The binder covers a patch of the target made of one face of an N-terminal helix, the end of another helix and the loop that follows it. The target is a DUF2533 domain-containing protein from Paenibacillus, and the binder is a helical miniprotein of 94 residues. All structures and binding effects described here are inferred by computation, not measured.

Target sequence: MSVHEAITKHTRKQNAHLERFLKLEERREQAIDEAVRLCAEGRPFSVETINAITGEINAHATQGISPTRVYVTPAMIEDFVRRSK

Starting binder sequence: SSLFSEKEVLELLEKKSIASVAKIIAEKAEKKKGIKFDLDELLLLTAFLFLFKKIGSYEEALKEFKEWFKKKYTGPKAEKTLKNIVKKIKEVFQ

In silico complex, binder last:
Amino acid sequence: MSVHEAITKHTRKQNAHLERFLKLEERREQAIDEAVRLCAEGRPFSVETINAITGEINAHATQGISPTRVYVTPAMIEDFVRRSK
Amino acid sequence: SSLFSEKEVLELLEKKSIASVAKIIAEKAEKKKGIKFDLDELLLLTAFLFLFKKIGSYEEALKEFKEWFKKKYTGPKAEKTLKNIVKKIKEVFQ
Repeated sequence: MSVHEAITKHTRKQNAHLERFLKLEERREQAIDEAVRLCAEGRPFSVETINAITGEINAHATQGISPTRVYVTPAMIEDFVRRSK
Repeated sequence: SSLFSEKEVLELLEKKSIASVAKIIAEKAEKKKGIKFDLDELLLLTAFLFLFKKIGSYEEALKEFKEWFKKKYTGPKAEKTLKNIVKKIKEVFQ
């Protein structure tokens, strides 16, 4: 395998790792949007789904180069809704 | 002064993944010299470290890295990106 074929294979593996992160991030953002919507409507909401995905993102980040995310508290959702009004 | 010798980095690369070594280098560069690697620069650093591990020589790996980058990316934005990452790599080893 040539040096160029070898580095191309390396960069392809990095891209696949980032694509996995992007899918997790999309799921996390959807979960955040749902919690924000419920909070803004004055309805009960949970951060459990958000933080399950946050854990997956952070575990994924230990296996390569990809972003981490902070765990979300109910107060963070409430603060975001308050600031958006 | 350099943050790592060639020998130190090659020893790390024998024991740890390339991603882990890149994170170790980036952390020390930030703490000791205030040099920050964004996500794209970390990925480029791993490409350099991959070549460095394979070749075993800093000067030859840097040469091959520049040649690979220039074949893959063109234009003034790419030229600036290459200048910036090469400067940061040199701060680590020189």

In the starting model, binder helix 3 runs across the patch. Its A47, F50 and L51 gather around target I7, its T46 hydrogen-bonds to target H10 and Q14, and its L42 and L43 rest against target I65 in the loop. Binder helix 2 meets that loop through A19 and K23, while helix 4 places W68 on target I7 and T11, and K71 on target H4. Each round modifies the best design so far, called the reference, and is compared with it. The starting design is the first reference.

## Round 1: A47->L

The A47->L variant is predicted to bind far less strongly than the reference. Binder A47, in helix 3, sets its methyl group against target I7. The variant cannot be placed reliably on the target, so its contacts are unknown, but leucine probably needs more room than exists between the two helices. The substitution is discarded.

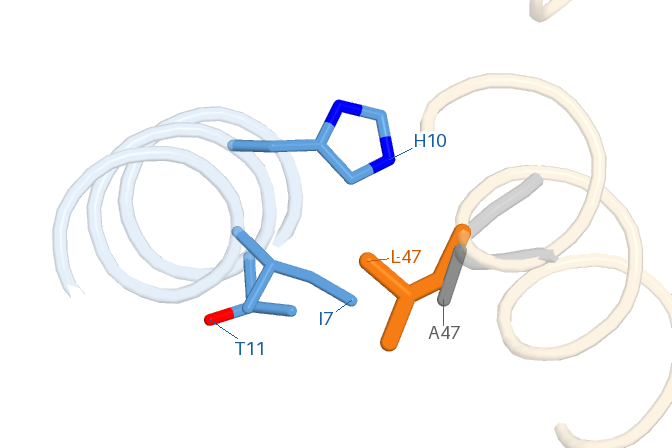
A47->L overlaid on the reference pose near target I7, H10 and T11, with the old side chain in gray, the new one in orange and target residues in blue. Dashes in these pictures mark polar contacts in a single prediction; the description keeps to bonds found in a majority of the models.

## Round 2: A19->L and L43->P

The computed effect of A19->L with L43->P is strongly unfavorable. In the reference, binder A19 lies against target G64 and I65, and binder L43 spans target Q14 and I65. No dependable complex emerges for the variant. Leucine may crowd the loop, while proline removes a large nonpolar side chain and tends to distort a helix. Either could account for the loss, and neither is kept.

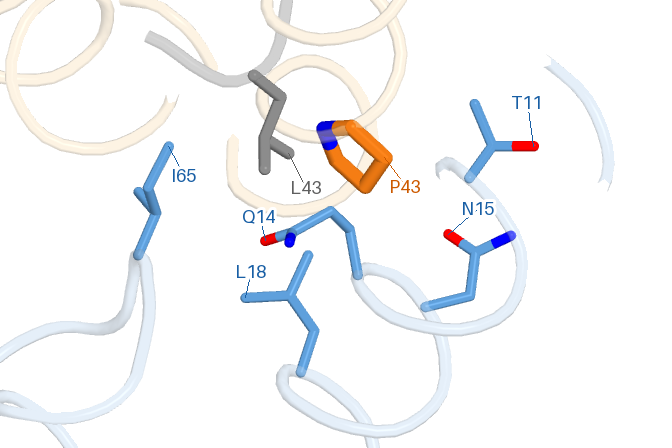
Binder L43->P with target T11, Q14, N15, L18 and I65.

## Round 3: K54->A

With K54->A, predicted binding goes down. Binder K54, in helix 3, only grazes target V3, yet shortening it leaves the binding geometry uncertain. Its long side chain or its charge may help at the edge of the site, although so slight a contact does not explain the result well. K54 stays.

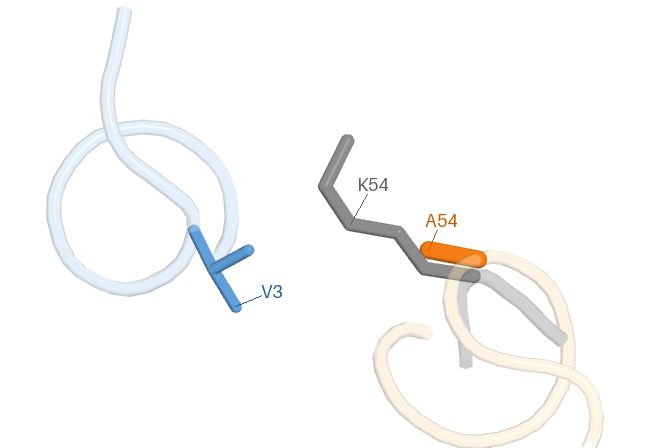
Binder K54->A with target V3.

## Round 4: L43->R and K71->L

For the modelled complex, L43->R with K71->L is a strongly affinity-reducing change. Binder L43 normally contacts target Q14 and I65, and binder K71 lies along target H4. The variant has no well-defined position on the target. Arginine would bring a charge beside nonpolar I65, and leucine lacks the reach of lysine, but the two effects cannot be separated. The reference is unchanged.

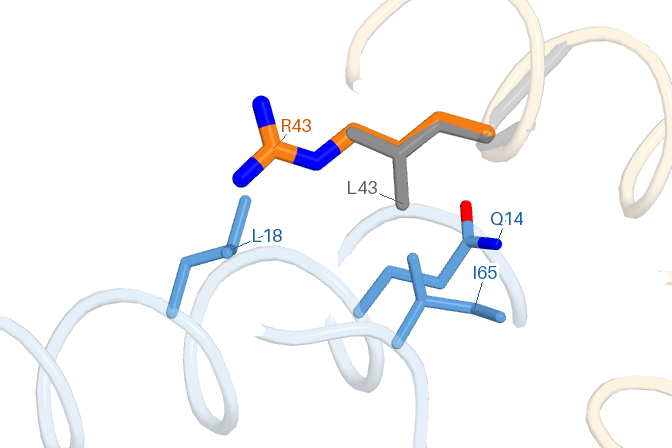
Binder L43->R overlaid on the reference pose, with target Q14, L18 and I65.

## Round 5: A19->M and K71->N

As a result of A19->M and K71->N, predicted affinity decreases sharply, and the model no longer settles on a binding mode. Binder A19 approaches the target loop at G64, which has no side chain, so methionine may be too long for this close fit. Asparagine may also fall short of target H4, which binder K71 reaches. With neither substitution isolated, the cause remains open, and both are dropped.

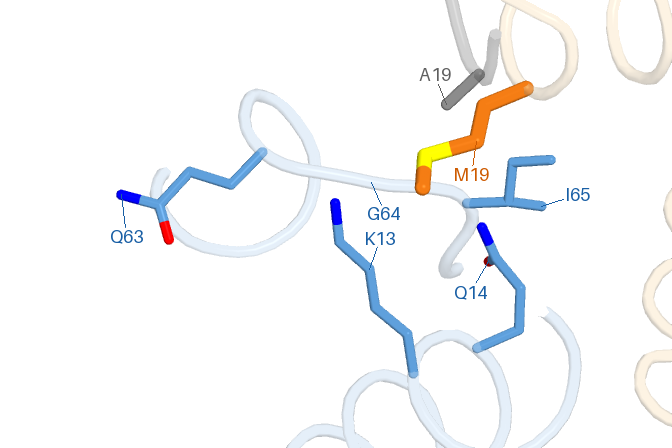
Binder A19->M with target K13, Q14, Q63, G64 and I65.

## Round 6: D40->M and K72->Q

The variant carrying D40->M and K72->Q is expected to bind less strongly than the reference. Binder D40, in helix 3, makes no persistent contact with the target, and binder K72, in helix 4, only brushes target T11. The variant's placement is uncertain, and these marginal contacts offer no clear explanation. The pair is not retained.

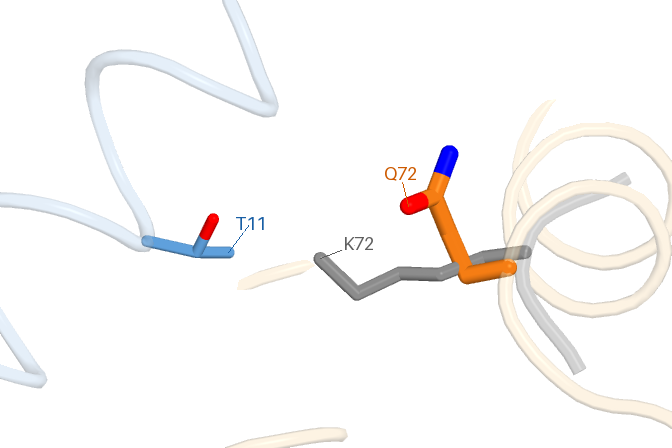
Binder K72->Q with target T11.

## Round 7: K23->H

The predicted effect of K23->H on binding is strongly unfavorable. Binder K23 hydrogen-bonds to the backbone of target A61 and G64 and lies against target I65. Lysine suits this site because its flexible carbon chain can cover a nonpolar residue while its amino group reaches carbonyl oxygens at the end of a helix. Histidine, shorter and mostly uncharged, probably cannot do both, although the variant gives no trustworthy structure to inspect. K23 is kept.

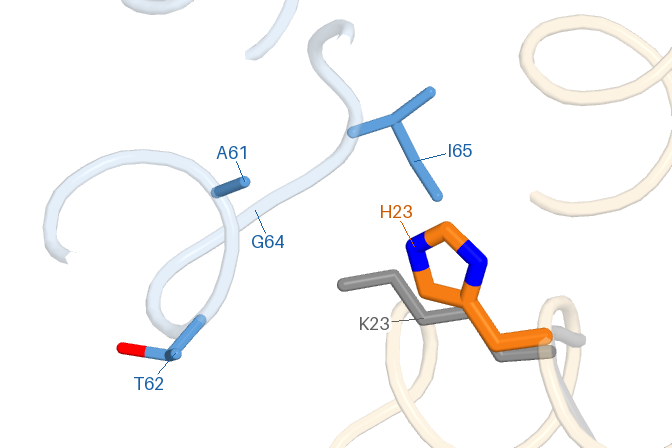
Binder K23->H with target A61, T62, G64 and I65.

## Round 8: K23->I and F50->H

With K23->I and F50->H, computed binding drops steeply, and the arrangement of the complex is unresolved. An isoleucine side chain cannot donate the hydrogen bonds that binder K23 makes to target A61 and G64. Binder F50 covers target A6, I7 and H10, a largely nonpolar surface that histidine would presumably match less well. Since replacing K23 alone is already very costly, the share due to F50->H is unknown. Both are discarded.

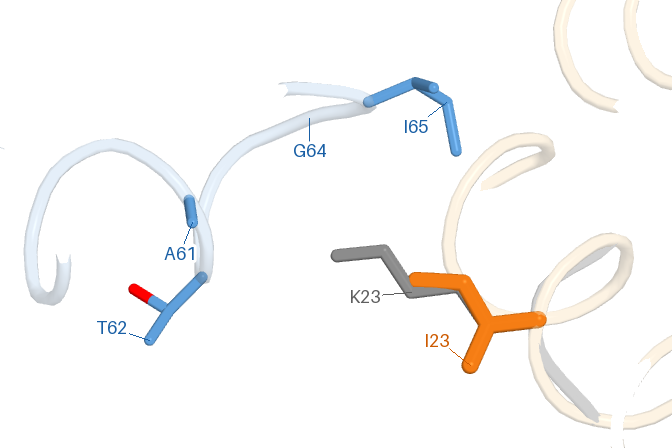
Binder K23->I overlaid on the reference pose, with target A61, T62, G64 and I65.

## Round 9: A47->G

In the modelled complex, A47->G is an affinity-enhancing change. Where binder A47 presses on target I7, glycine only skims target I7 and H10. The gains appear elsewhere, as binder W68 now contacts target H4 and hydrogen-bonds to target T8.

Glycine usually costs some helix stability, but removing the methyl group plausibly lets the target helix settle more closely against binder helix 4. This reading also fits the large loss with leucine at the same position. The G47 design becomes the reference.

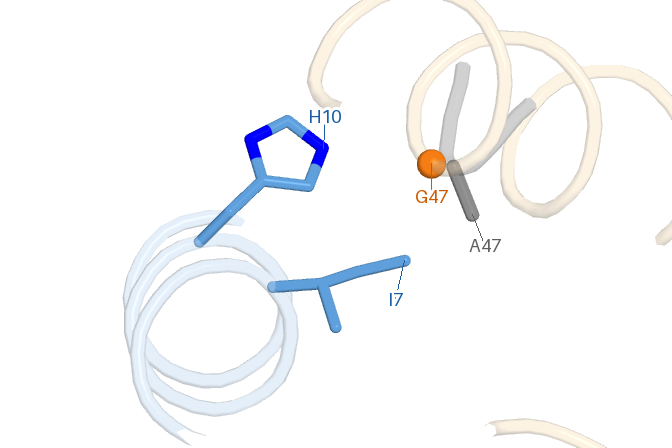
Binder A47->G with target I7 and H10.

## Round 10: D40->K

After D40->K, predicted affinity roughly holds. Neither aspartate nor lysine at binder position 40 engages the target consistently, which probably explains why even a charge reversal matters so little. The reference keeps D40.

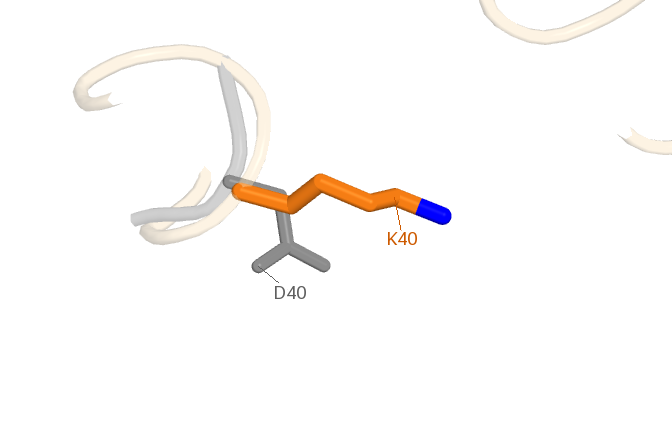
Binder D40->K, with no target residue near enough to be drawn.

## Round 11: G47->A and N84->E

The variant with G47->A and N84->E is predicted to bind less strongly than the reference. The restored alanine again rests on target I7, but binder W68 loses its contact with target H4 and its hydrogen bond to target T8. A hydrogen bond from binder E64 to target H4 also disappears. Binder position 84, in helix 5, has no lasting target contact in either form. The reversal of round 9 is therefore the likely cause, and neither substitution is adopted.

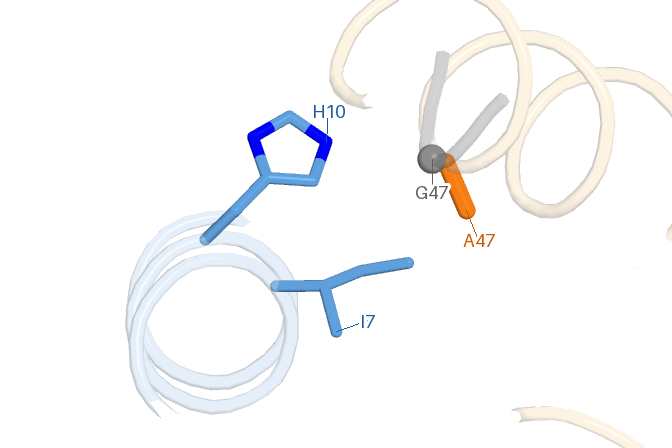
Binder G47->A with target I7 and H10.

## Round 12: V92->I

The computed effect of V92->I on binding is essentially null. This conservative substitution adds a carbon in binder helix 5, where neither side chain takes a regular part in the interface. V92 remains.

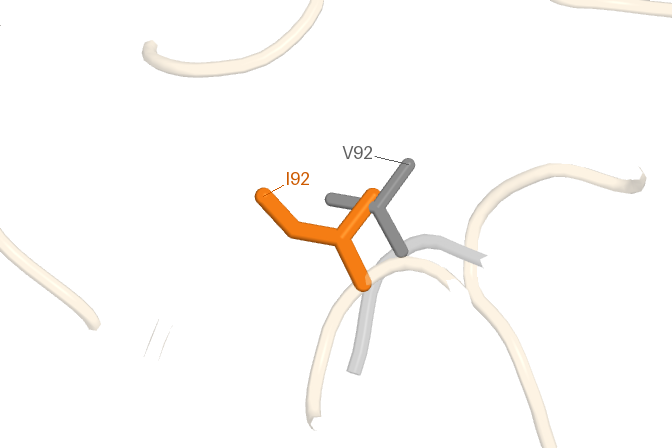
Binder V92->I, with no target residue close enough to appear.

## Round 13: K72->Q

With K72->Q, predicted binding stays about where it is. In the present reference, binder K72 has no stable target contact. Glutamine lightly touches target T8, while binder W68 loses its packing against target T11, with little net consequence. This suggests that D40->M may have contributed to the loss in round 6, although that round used a different reference. The substitution is not carried forward.

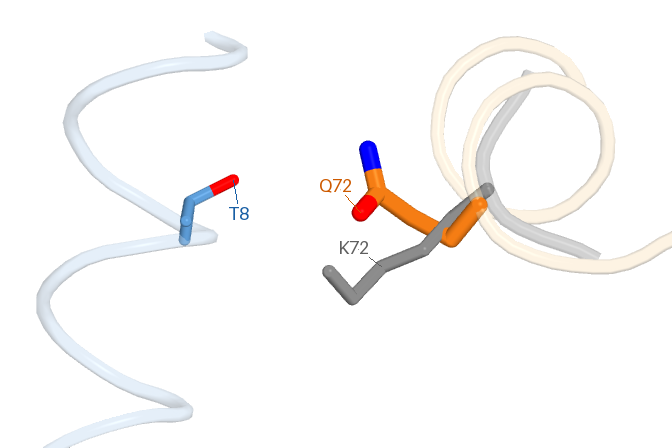
Binder K72->Q with target T8.

## Round 14: K23->Q and I55->Q

Together, K23->Q and I55->Q are modelled as a strongly affinity-reducing change, with no reliable docking arrangement. Glutamine can donate hydrogen bonds, but it lacks the length and charge that binder K23 brings to the backbone of target A61 and G64. The result agrees with the other replacements of this lysine. Binder I55, in helix 3, does not consistently meet the target, although a polar residue there could disturb the binder's own packing. Both substitutions are rejected.

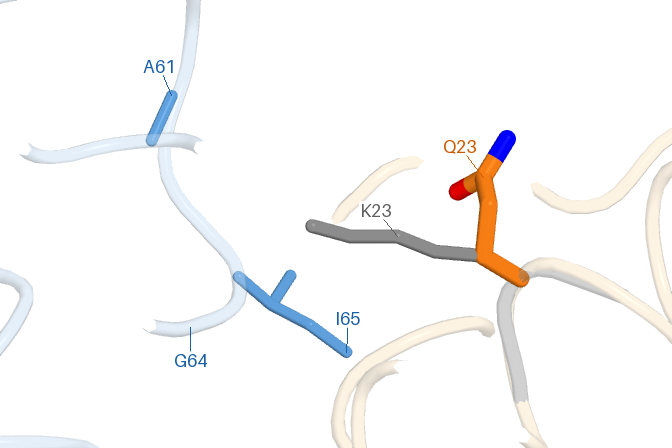
Binder K23->Q overlaid on the reference pose, with target A61, G64 and I65.

## Round 15: L43->F and E64->P

As a result of L43->F and E64->P, expected affinity decreases greatly. The variant's contacts cannot be assigned with confidence. Phenylalanine preserves the nonpolar character of binder L43, but its rigid ring may fit poorly against target Q14 and I65. Proline removes the carboxylate through which binder E64 bonds to target H4, and it may distort helix 4. Either could be responsible, and the reference stands.

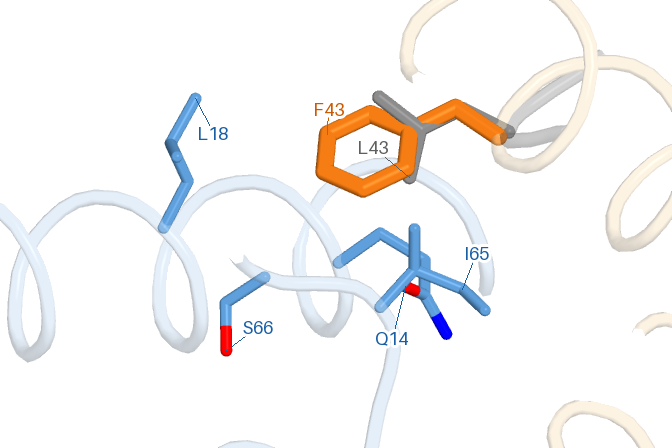
Binder L43->F with target Q14, L18, I65 and S66.

## Round 16: A22->V and G47->V

The variant combining A22->V and G47->V is computed to bind far less strongly than the reference, and its orientation on the target is unclear. Valine places a branched side chain where binder G47 allows target I7 and H10 to come close. Crowding would be consistent with the results for alanine and leucine there. Binder A22, in helix 2, makes no sustained target contact, but an effect of its replacement cannot be excluded. Neither valine is kept.

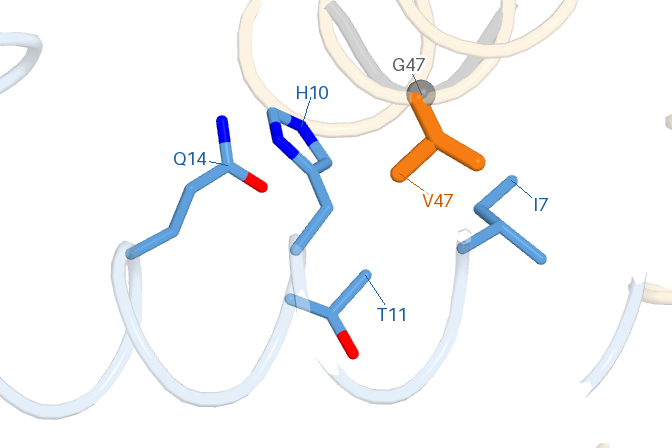
Binder G47->V overlaid on the reference pose, with target I7, H10, T11 and Q14.

## Round 17: E14->K and G47->A

The predicted effect of E14->K with G47->A is unfavorable. Binder position 14, in helix 1, forms no persistent target contact with either charge. A47 regains its contact with target I7, and the losses of round 11 recur: binder E64 no longer bonds to target H4, and binder W68 gives up target H4 and T8. The same pattern with a different accompanying substitution strengthens the case against the methyl group at position 47. The reference retains E14 and G47.

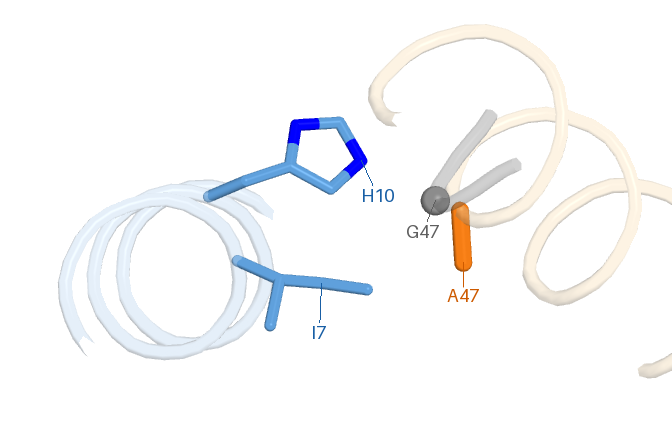
Binder G47->A shown beside target I7 and H10.

## Round 18: L39->D and F65->W

With L39->D and F65->W, modelled binding falls a long way, and no convincing complex is obtained. In the reference, binder L39 lightly touches target I65 and P67, and binder F65 just reaches target I7. Aspartate would put a charge near nonpolar loop residues, and tryptophan may crowd the packing around helix 4. Such faint contacts do not settle the cause, which could also lie within the binder's fold. Both are set aside.

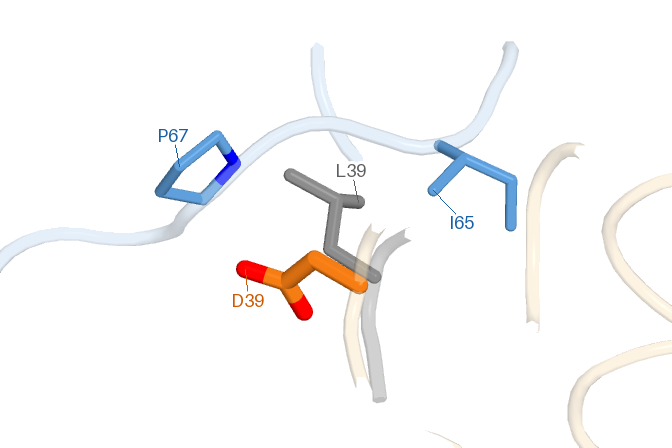
Binder L39->D with target I65 and P67.

## Round 19: T46->D and Y58->F

For the predicted complex, T46->D with Y58->F is a strongly affinity-enhancing change. Binder D46 keeps the same partners as threonine, hydrogen-bonding to target H10 and Q14 and lying against target I65. A carboxylate may accept stronger hydrogen bonds from these side chains, particularly if the histidine is protonated.

Binder position 58, in helix 4, loses a hydroxyl group and has no regular target contact before or after. Its location makes D46 the likelier source of the gain, but neither substitution is tested alone, and the unchanged partners do not by themselves explain so large an effect. Both are carried forward.

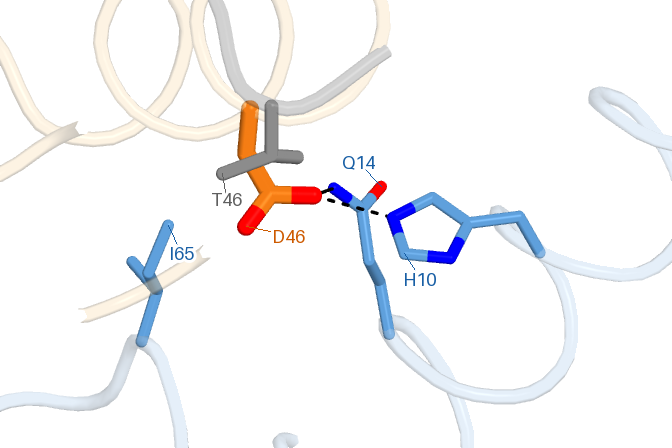
Binder T46->D with target H10, Q14 and I65.

## The resulting design

The best design overall is that of round 19, which differs from the start by T46->D, A47->G and Y58->F. It is predicted to bind far better than the starting design, and its interface is modelled with confidence.

Final binder sequence: SSLFSEKEVLELLEKKSIASVAKIIAEKAEKKKGIKFDLDELLLLDGFLFLFKKIGSFEEALKEFKEWFKKKYTGPKAEKTLKNIVKKIKEVFQ

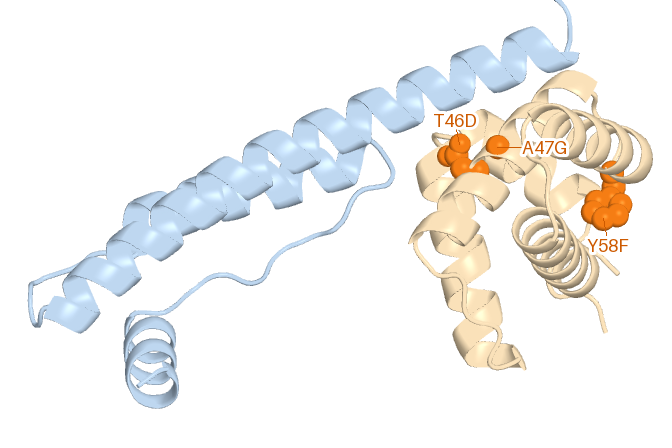
The whole final complex, with the target in pale blue, the binder in pale orange and the side chains that differ from the start as orange spheres.

## What the predictions favor

Along the target helix, the predictions favor a close approach, with glycine at binder position 47 and large nonpolar side chains nearby. Binder F50 covers target A6, I7 and H10, L51 adds to the packing on I7, and W68 lies over target H4, I7 and T11 while hydrogen-bonding to T8. At the edge, binder E64 bonds to target H4, and K54, which contacts target A6 in the final model, is preferred to alanine. Target H10 and Q14 take a hydrogen-bonding partner at binder position 46, where aspartate is favored, at least in combination with F58.

At the target loop, the predictions favor lysine at binder position 23, reaching the backbone of target A61 and G64. A small A19 and the aliphatic L42 and L43 complete the binder's packing around target I65. The evidence is most direct for G47, K23 and K54, since the other preferences rest on paired substitutions or on modelled contacts alone.

The changes to avoid are added bulk at position 47, replacement of K23 and truncation of K54. Less certainly, the predictions also disfavor larger residues at position 19, charged or aromatic residues at 43, and proline in the helices that meet the target. The single substitutions tried at positions 40, 72 and 92, outside the main contacts, bring no predicted benefit.